The target was 2-amino-4-hydroxy-6-hydroxymethyldihydropteridine diphosphokinase from Actinomycetota, an enzyme of folate biosynthesis. The site lay where its N-terminal segment runs into a sheet, and took in the neighbouring strands and loops.

Target sequence: MTARPVRVYLGLGSNLGDRLGHLTEAVARLARTPGLAVTRTSRVYETAPVGPPQPDYLNAVVEVITALDPKSVLELARRIEDEMGRERGERWGPRVIDIDVLLHGSARIDEPGLTVPHPRMHERAFVLVPLLELEADPVLPGGRSLGDVRLEAIGRSDVRLFAPALPIPPGATGSNARPRAGNDRRVGRARDTEGDRS

Starting minibinder, 80 residues: MDFLDFLQNQYDRAVAKGIPPASAENLAMLILEMSGGNIEDNLEPLIKALKEKLKKVKDPDEREFLKDTIKDLEEEKKKQ

Predicted complex (target, then binder):
């Protein structure tokens, strides 16, 4: 299978244990994946869960560039979720990390276990707030603009800043070919800080 | 220069020239990994690394891809 490189947005969530550590580890695992480059991360936000009582979530969005197709990205996400859960020694225990495929270039997929774009992202402030830090006007395949969503109507006030953007460690292949370009990627810093001032 | 636009142009040109899509994909991913996903800064380290890679590559399709990519990066560097 051949795939043109595209921009992919992944949603990260954790509501169990060292929540920030789990998000950080997920980014590190993504960054070590050959053929996938983590380019930006949003700041980290905290929200109350929807549905049954649960601990509060930490959420962030990660931007990657890859030629992997949507199914391969989902399989990677599932593998990371399983590995991080198994390293805690709990085969059927609760997951410590959720990794969702939010957007994959302009792809539209609706298969068992894989729906891209994510079907409810336009209803979830904990997804849109961090996503809009990285992409000011995401447009869904049907033409719907997510930049126009009224965040207050979907619970913006319940989403609060928790931590700075997750660190992006060096990629898997840079050490043998050449030094990594720059130690400070100019990714969203000016846009991010202006959006959150109150 | 948008890095994704750059990669897509390299991929599209290679396929249009008849380079096998799987080879074009592998080479675009190589550039992605060597750059760390960002070429907004100094292009010279990436150009240098690709020239070193070109010295080792024997496959004609891979050599053509790398030569075209290096040429485009050098042109982009002139704009900086």
């Amino acid at each position: 299978m051949t795939a043109r490189p595209v921009r992919v947005y992944l949603g990260l969530g954790s509501n169990l244990g060292d929540r920030l550590g789990h998000l950080t580890e997920a980014v590190a695992r993504l960054a070590r994946t050959p053929g996938l480059a983590v380019t930006r991360t949003s700041r980290v936000y905290e929200t109350a869960p929807v549905g049954p009582p649960q601990p509060d979530y930490l959420n962030a969005v990660v931007e990657v560039i890859t030629a992997l197709d949507p199914k391969s990205v989902l399989e990677l996400a599932r593998r990371i979720e399983d590995e991080m859960g198994r390293e805690r020694g709990e085969r059927w225990g609760p997951r410590v990390i959720d990794i969702d495929v939010l957007l994959h270039g302009s792809a539209r997929i609706d298969e068992p276990g894989l729906t891209v774009p994510h079907p409810r992202m336009h209803e979830r402030a904990f997804v849109l707030v961090p996503l809009l830090e990285l992409e000011a006007d995401p447009v869904l395949p049907g033409g719907r603009s997510l930049g126009d969503v009224r965040l207050e109507a979907i619970g913006r006030s319940d989403v609060r800043l928790f931590a700075p953007a997750l660190p992006i460690p060096p990629g898997a292949t840079g050490s043998n070919a050449r030094p990594r370009a720059g130690n400070d990627r100019r990714v969203g810093r000016a846009r991010d800080t202006e959006g959150d001032r109150s | 220069m948008d890095f994704l636009d750059f990669l897509q142009n390299q991929y599209d040109r290679a396929v249009a020239k008849g380079i096998p899509p799987a080879s074009a994909e592998n080479l675009a991913m190589l550039i992605l990994e060597m750059s760390g996903g960002n070429i907004e800064d100094n292009l010279e380290p990436l150009i240098k690394a690709l020239k070193e890679k070109l010295k080792k590559v024997k496959d004609p399709d891979e050599r053509e891809f790398l030569k075209d990519t290096i040429k485009d990066l050098e042109e982009e560097k002139k704009k900086q």

The binder met the site with two helices. On helix 1, Phe3, Leu4, Leu7 and Tyr11 covered the surface around target Pro5 and Ile65, flanked by salt bridges from binder Asp2 to target Arg7 and binder Asp12 to target Arg4. Helix 2 lay across the target loops containing Gly35 and Ala67. Every structure and every gain, loss or tie described here was computed rather than measured. The starting design was the first reference, and each change was made on the reference of the moment.

## Step 1: M34I

M34I left predicted affinity about the same. Met34, on binder helix 2, had only grazed target Thr173, and the isoleucine did no more against target Ala177. The pose shifted and binder Glu25 gained a hydrogen bond to target Thr2, with no net benefit. Position 34 appeared peripheral, and methionine stayed.

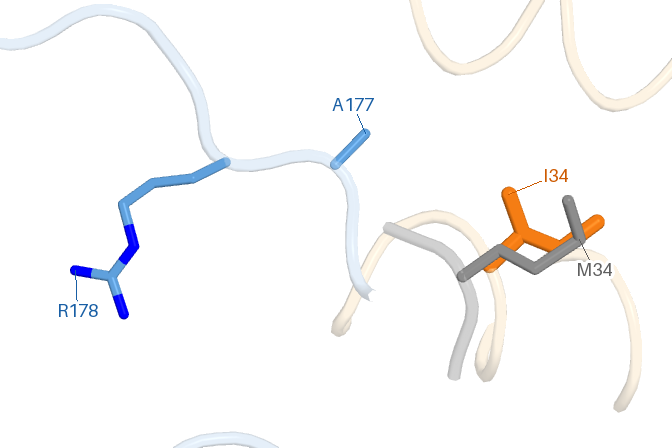
M34I beside target Ala177 and Arg178, with the old side chain gray, the new one orange and target residues blue. Each close-up shows one of several predicted models, with close polar atoms joined by dashes; the discussion ignores those that don't recur across predictions.

## Step 2: E33D

With E33D, the modelled interaction got stronger. Glu33, on binder helix 2, had rested against target Pro34 and Gly35 and hydrogen-bonded to the Gly35 backbone. Aspartate kept that bond and the Pro34 contact, and its own backbone formed a hydrogen bond to target Thr173. The shorter side chain may have let the helix settle closer to these loops. This variant became the reference.

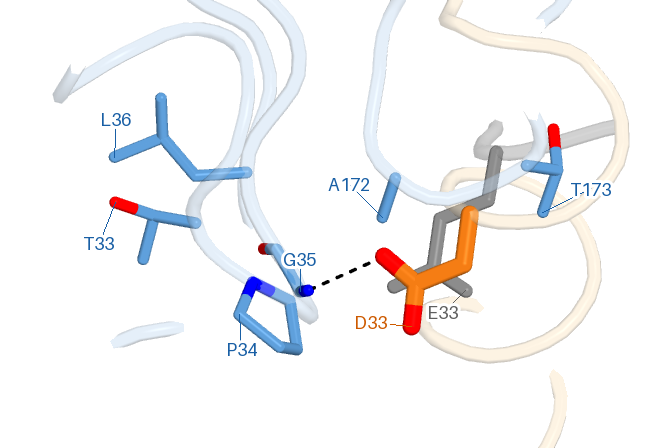
E33D with target Pro34, Gly35, Thr173 and their neighbours.

## Step 3: L4K

Predicted affinity was much lower after L4K. Leu4, on binder helix 1, had nestled among target Pro5, Val6, Arg7 and Ile65. The variant could not be placed reliably, so its contacts were unknown. Burying a positive charge in a largely nonpolar patch, next to an arginine, was probably costly. Leucine was retained.

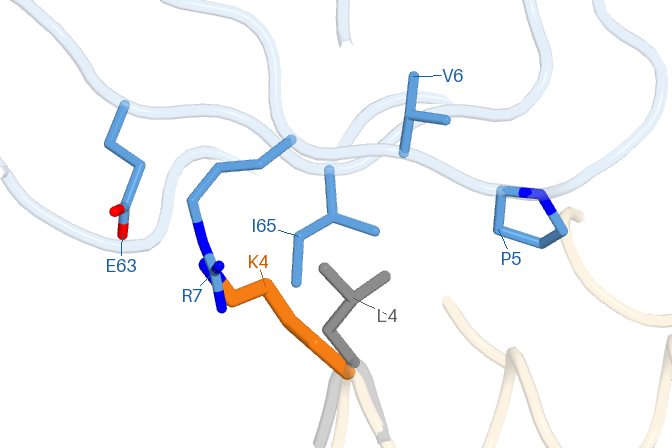
L4K laid onto the earlier design's pose, with target Pro5, Val6, Arg7, Glu63 and Ile65.

## Step 4: E25A

E25A made the modelled interaction much stronger. On binder helix 2, Glu25 had merely brushed target Thr2, Ala3 and Ala67. Alanine sat against Thr2, and binder Gln8 gained packing against target Pro5. Removing a long, charged side chain with no partner plausibly let the target's N-terminal segment lie more snugly on the binder. The change was carried forward.

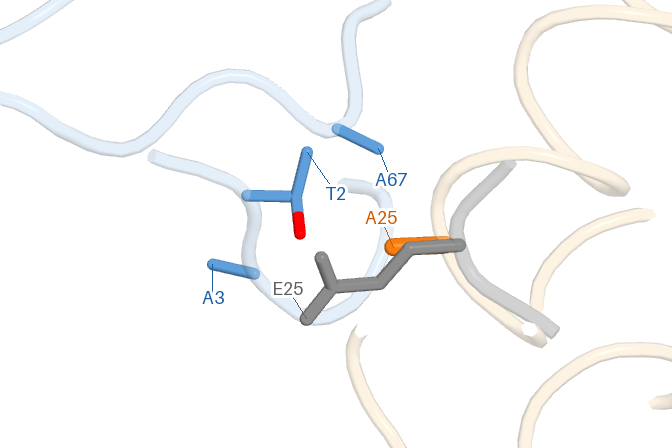
E25A with target Thr2, Ala3 and Ala67.

## Step 5: D33I

D33I lowered predicted affinity. Binder Asp33 had touched target Pro34 and hydrogen-bonded to target Gly35 and Thr173, whereas isoleucine held no lasting contact. The binder moved: among other rearrangements, its Leu7 and Gln8 stopped packing against target Pro5, while its Met29 traded target Gly35 for Ile65 and Thr66. The exposed loop backbone seemed to need a polar partner, and Asp33 remained.

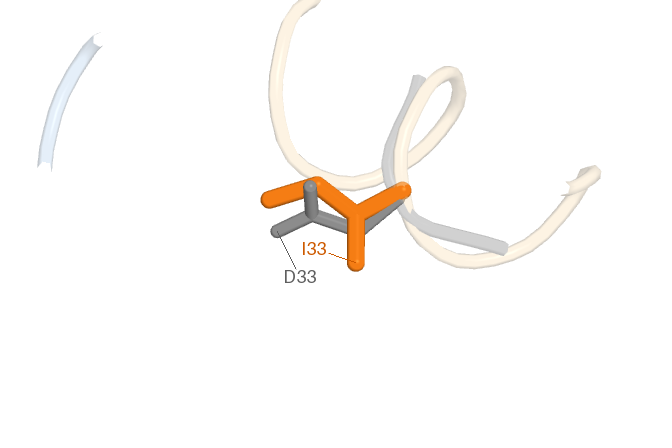
D33I with the old binder laid onto the new pose and no target residue near enough to draw.

## Step 6: A25I

The modelled interaction became much weaker with A25I. Where binder Ala25 had met target Thr2, isoleucine reached target Arg4, Pro5 and Ala67. However, binder Gln8 and Tyr11 lost their packing against Pro5, and binder Met29 left target Leu68. The branched side chain probably acted as a wedge, making its own contacts at its neighbours' expense. The reference kept alanine.

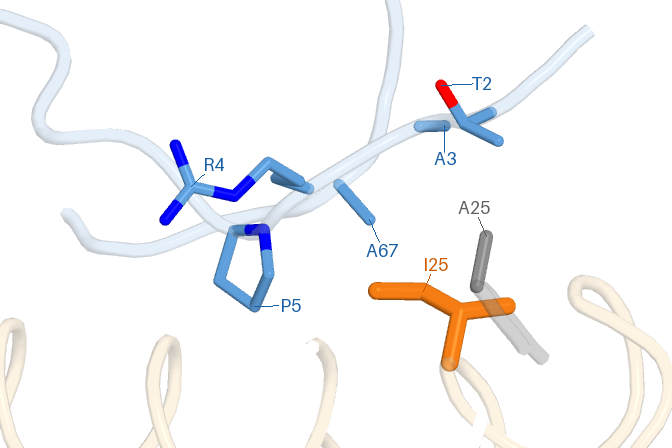
A25I with target Thr2, Ala3, Arg4, Pro5 and Ala67.

## Step 7: Q8E

Q8E gave a much lower predicted affinity. Gln8, on binder helix 1, had lain against target Arg4 and Pro5 and hydrogen-bonded to the Pro5 backbone. In a shifted pose, glutamate formed a salt bridge with Arg4 but lost Pro5 altogether. A proline backbone can only accept a hydrogen bond, which glutamine's amide can donate and a carboxylate cannot. The salt bridge apparently did not compensate, and the change was dropped.

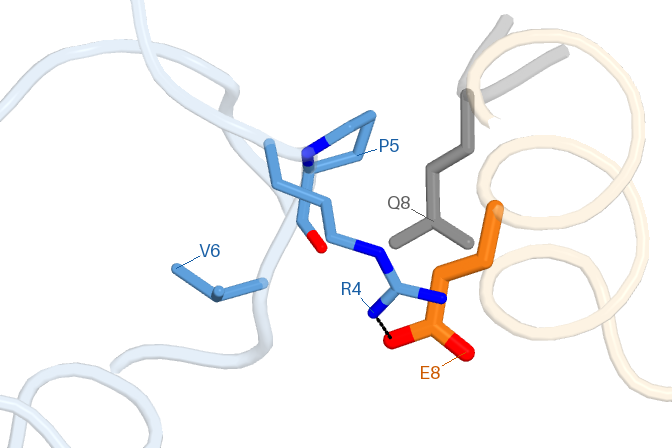
Q8E with target Arg4, Pro5 and Val6.

## Step 8: L4F

L4F weakened the modelled interaction. Like binder Leu4, phenylalanine touched target Pro5, Val6, Arg7 and Ile65, but the pose moved. Binder Gln8 lost its packing against Pro5, and binder Met29 came away from target Gly35 and Leu68. The ring was suitably nonpolar but likely too bulky to fit without disturbing both helices. Leu4 stayed.

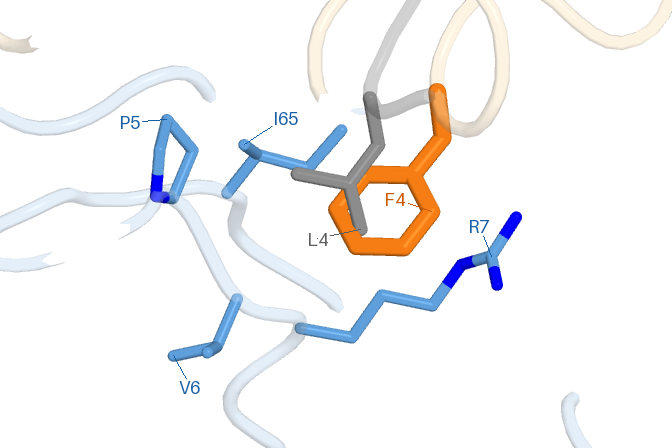
L4F with target Pro5, Val6, Arg7 and Ile65.

## Step 9: N38W

After N38W, predicted affinity was lower. Asn38, in the binder loop after helix 2, had made no consistent contact, while tryptophan leaned on Arg186 and Val187 in the target's C-terminal tail. The pose changed, separating binder Ala25 from target Thr2 and binder Met29 from target Gly35. Contact with a probably flexible tail seemed a poor trade for packing at the main site, and the change was not kept.

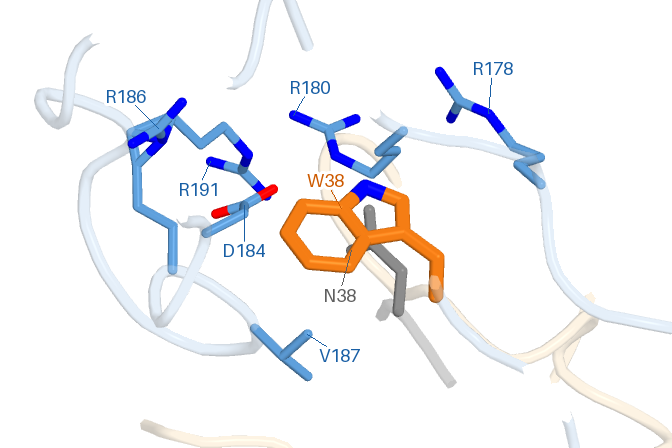
N38W with the old binder laid onto the new pose, among target residues including Arg180, Arg186 and Val187.

## Step 10: Q8M

Q8M left the modelled interaction much weaker. Methionine preserved binder Gln8's contact with target Arg4, but neither its packing nor its hydrogen bond at target Pro5. Binder Leu7 also lost Pro5, although binder Met29 picked it up. Methionine is close to glutamine in size, which again pointed to the amide as the important feature. Gln8 was retained.

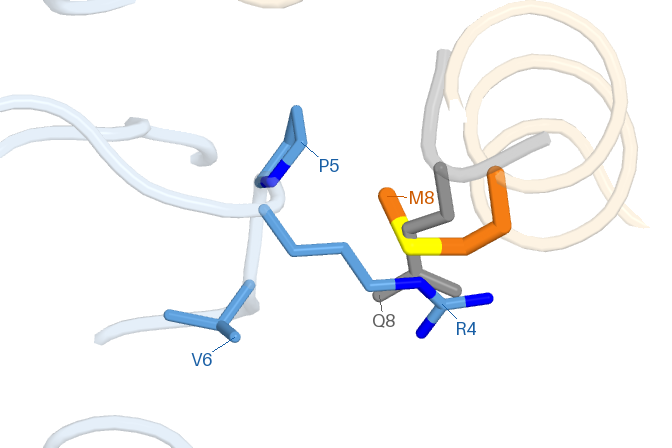
Q8M with target Arg4, Pro5 and Val6.

## Step 11: G36K

Predicted affinity was higher with G36K. Gly36, in the binder loop after helix 2, had scarcely reached target Ala37. Lysine lay along target Ala37 and Gly171 and hydrogen-bonded to the backbones of target Ala31, Thr33 and Leu36. A target helix ends here, and the free carbonyls at such an end suit a positively charged amine, which likely explained the gain. Lys36 joined Ala25 and Asp33 in the reference.

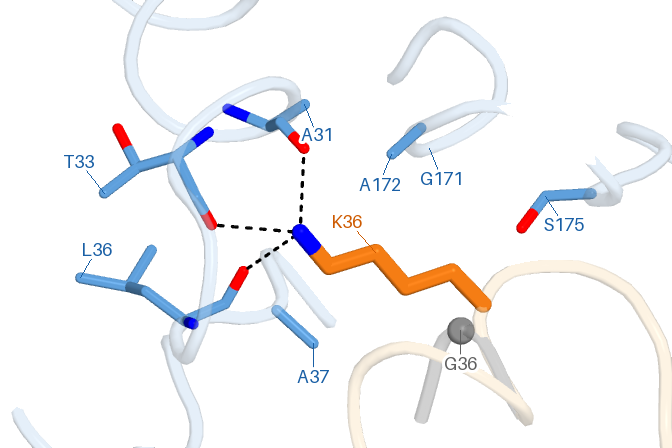
G36K with target residues including Ala31, Thr33, Leu36, Ala37 and Gly171.

## Step 12: G37F

G37F produced a much weaker modelled interaction. Gly37, in the same binder loop, had no stable target contact, and phenylalanine only skimmed target Thr173, while binder Ala25 gained target Ala3. These contacts did not explain the loss. Possibly the loop needed a backbone shape that glycine adopts most easily. The reference was unchanged.

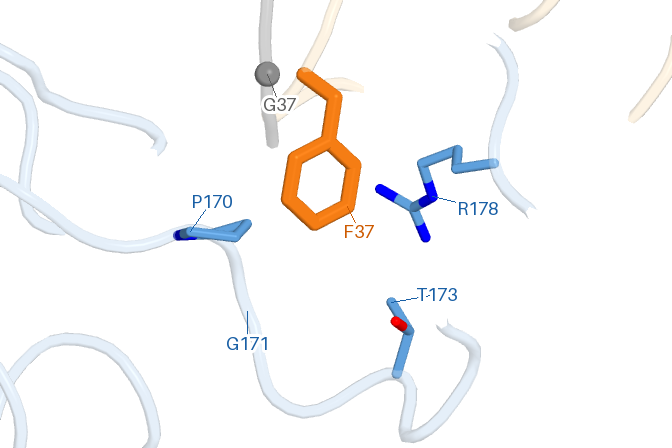
G37F with the old binder laid onto the new pose, near target Pro170, Gly171, Thr173 and Arg178.

## Step 13: L4M

L4M resulted in lower predicted affinity. Methionine maintained binder Leu4's contacts with target Val6, Arg7 and Ile65 but no longer met target Pro5. Leucine's forked end seemed to fill this patch better than an unbranched, more flexible chain, and it stayed.

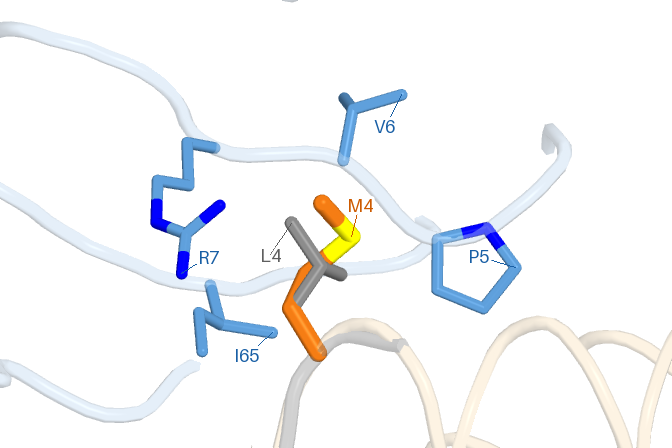
L4M with target Pro5, Val6, Arg7 and Ile65.

## Step 14: Q8F

With Q8F, predicted affinity was far lower. The ring spread beyond binder Gln8's partners, target Arg4 and Pro5, onto Val6, Arg7 and Ile65, but could not supply the backbone hydrogen bond. The binder shifted, its Leu4 losing target Pro5 and Val6 and its Leu7 losing Pro5. Broader packing and a new salt bridge from binder Asp5 to target Arg7 apparently could not offset these losses. Glutamine remained.

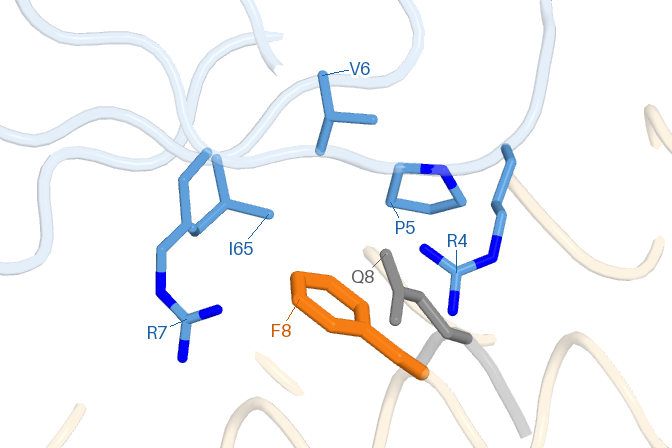
Q8F with target Arg4, Pro5, Val6, Arg7 and Ile65.

## Step 15: L32I

L32I strengthened the modelled interaction. Leu32, on binder helix 2, had covered target Leu36, Ala37 and Ile65. Isoleucine held all of these and added target Gly35 and Thr66. Branching nearer the backbone probably matched this surface better at the same size and hydrophobicity. The change was kept.

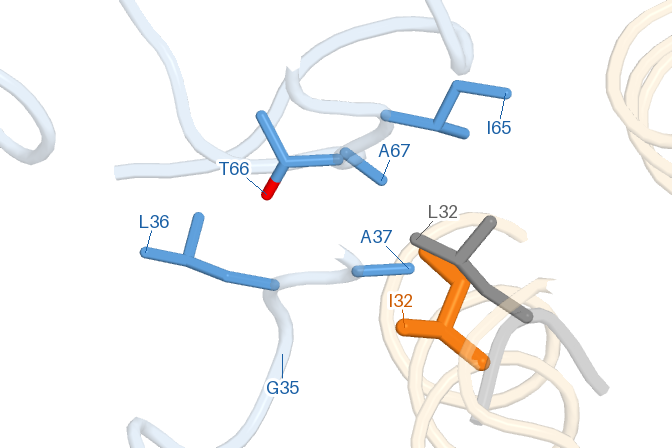
L32I with target Gly35, Leu36, Ala37, Ile65, Thr66 and Ala67.

## The resulting design

The best design combined E25A/L32I/E33D/G36K. Its predicted affinity was much higher than that of the start, and its interface was modelled with confidence.

Final sequence: MDFLDFLQNQYDRAVAKGIPPASAANLAMLIIDMSKGNIEDNLEPLIKALKEKLKKVKDPDEREFLKDTIKDLEEEKKKQ

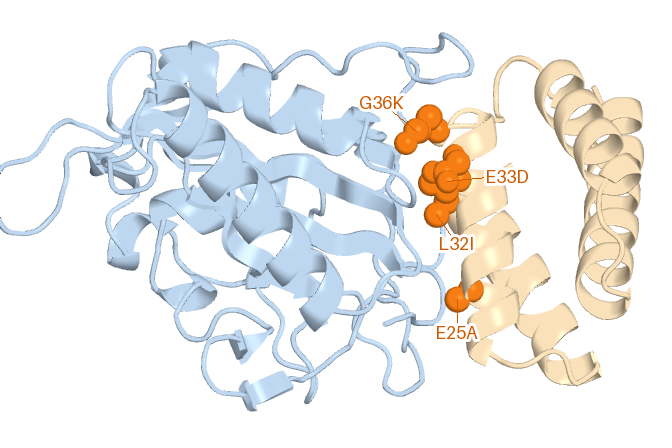
The whole final complex, with the target pale blue, the binder pale orange and the E25A/L32I/E33D/G36K side chains as orange spheres.

## What the predictions favored

On binder helix 1, the predictions favored leucine at position 4, fitted between target Pro5 and Ile65, over charged, aromatic or unbranched replacements. At position 8 they favored glutamine, and every substitute tried lost its hydrogen bond to the target Pro5 backbone. Packing by binder Phe3, Leu7, Tyr11 and Met29 and the salt bridges from binder Asp2 and Asp12 were present in both the starting and final designs, but were never tested directly.

On binder helix 2 and the following loop, the preferred residues were a small alanine at 25, a branched, nonpolar isoleucine at 32, a short, polar aspartate at 33 and a lysine at 36 that reached the backbone at the end of a target helix. The predictions argued against bulk at 25, a nonpolar residue at 33 and large aromatics at 37 or 38. Overall, they favored close fit and hydrogen bonds to the target's exposed backbone over larger side chains that touched more of the target while displacing their neighbours.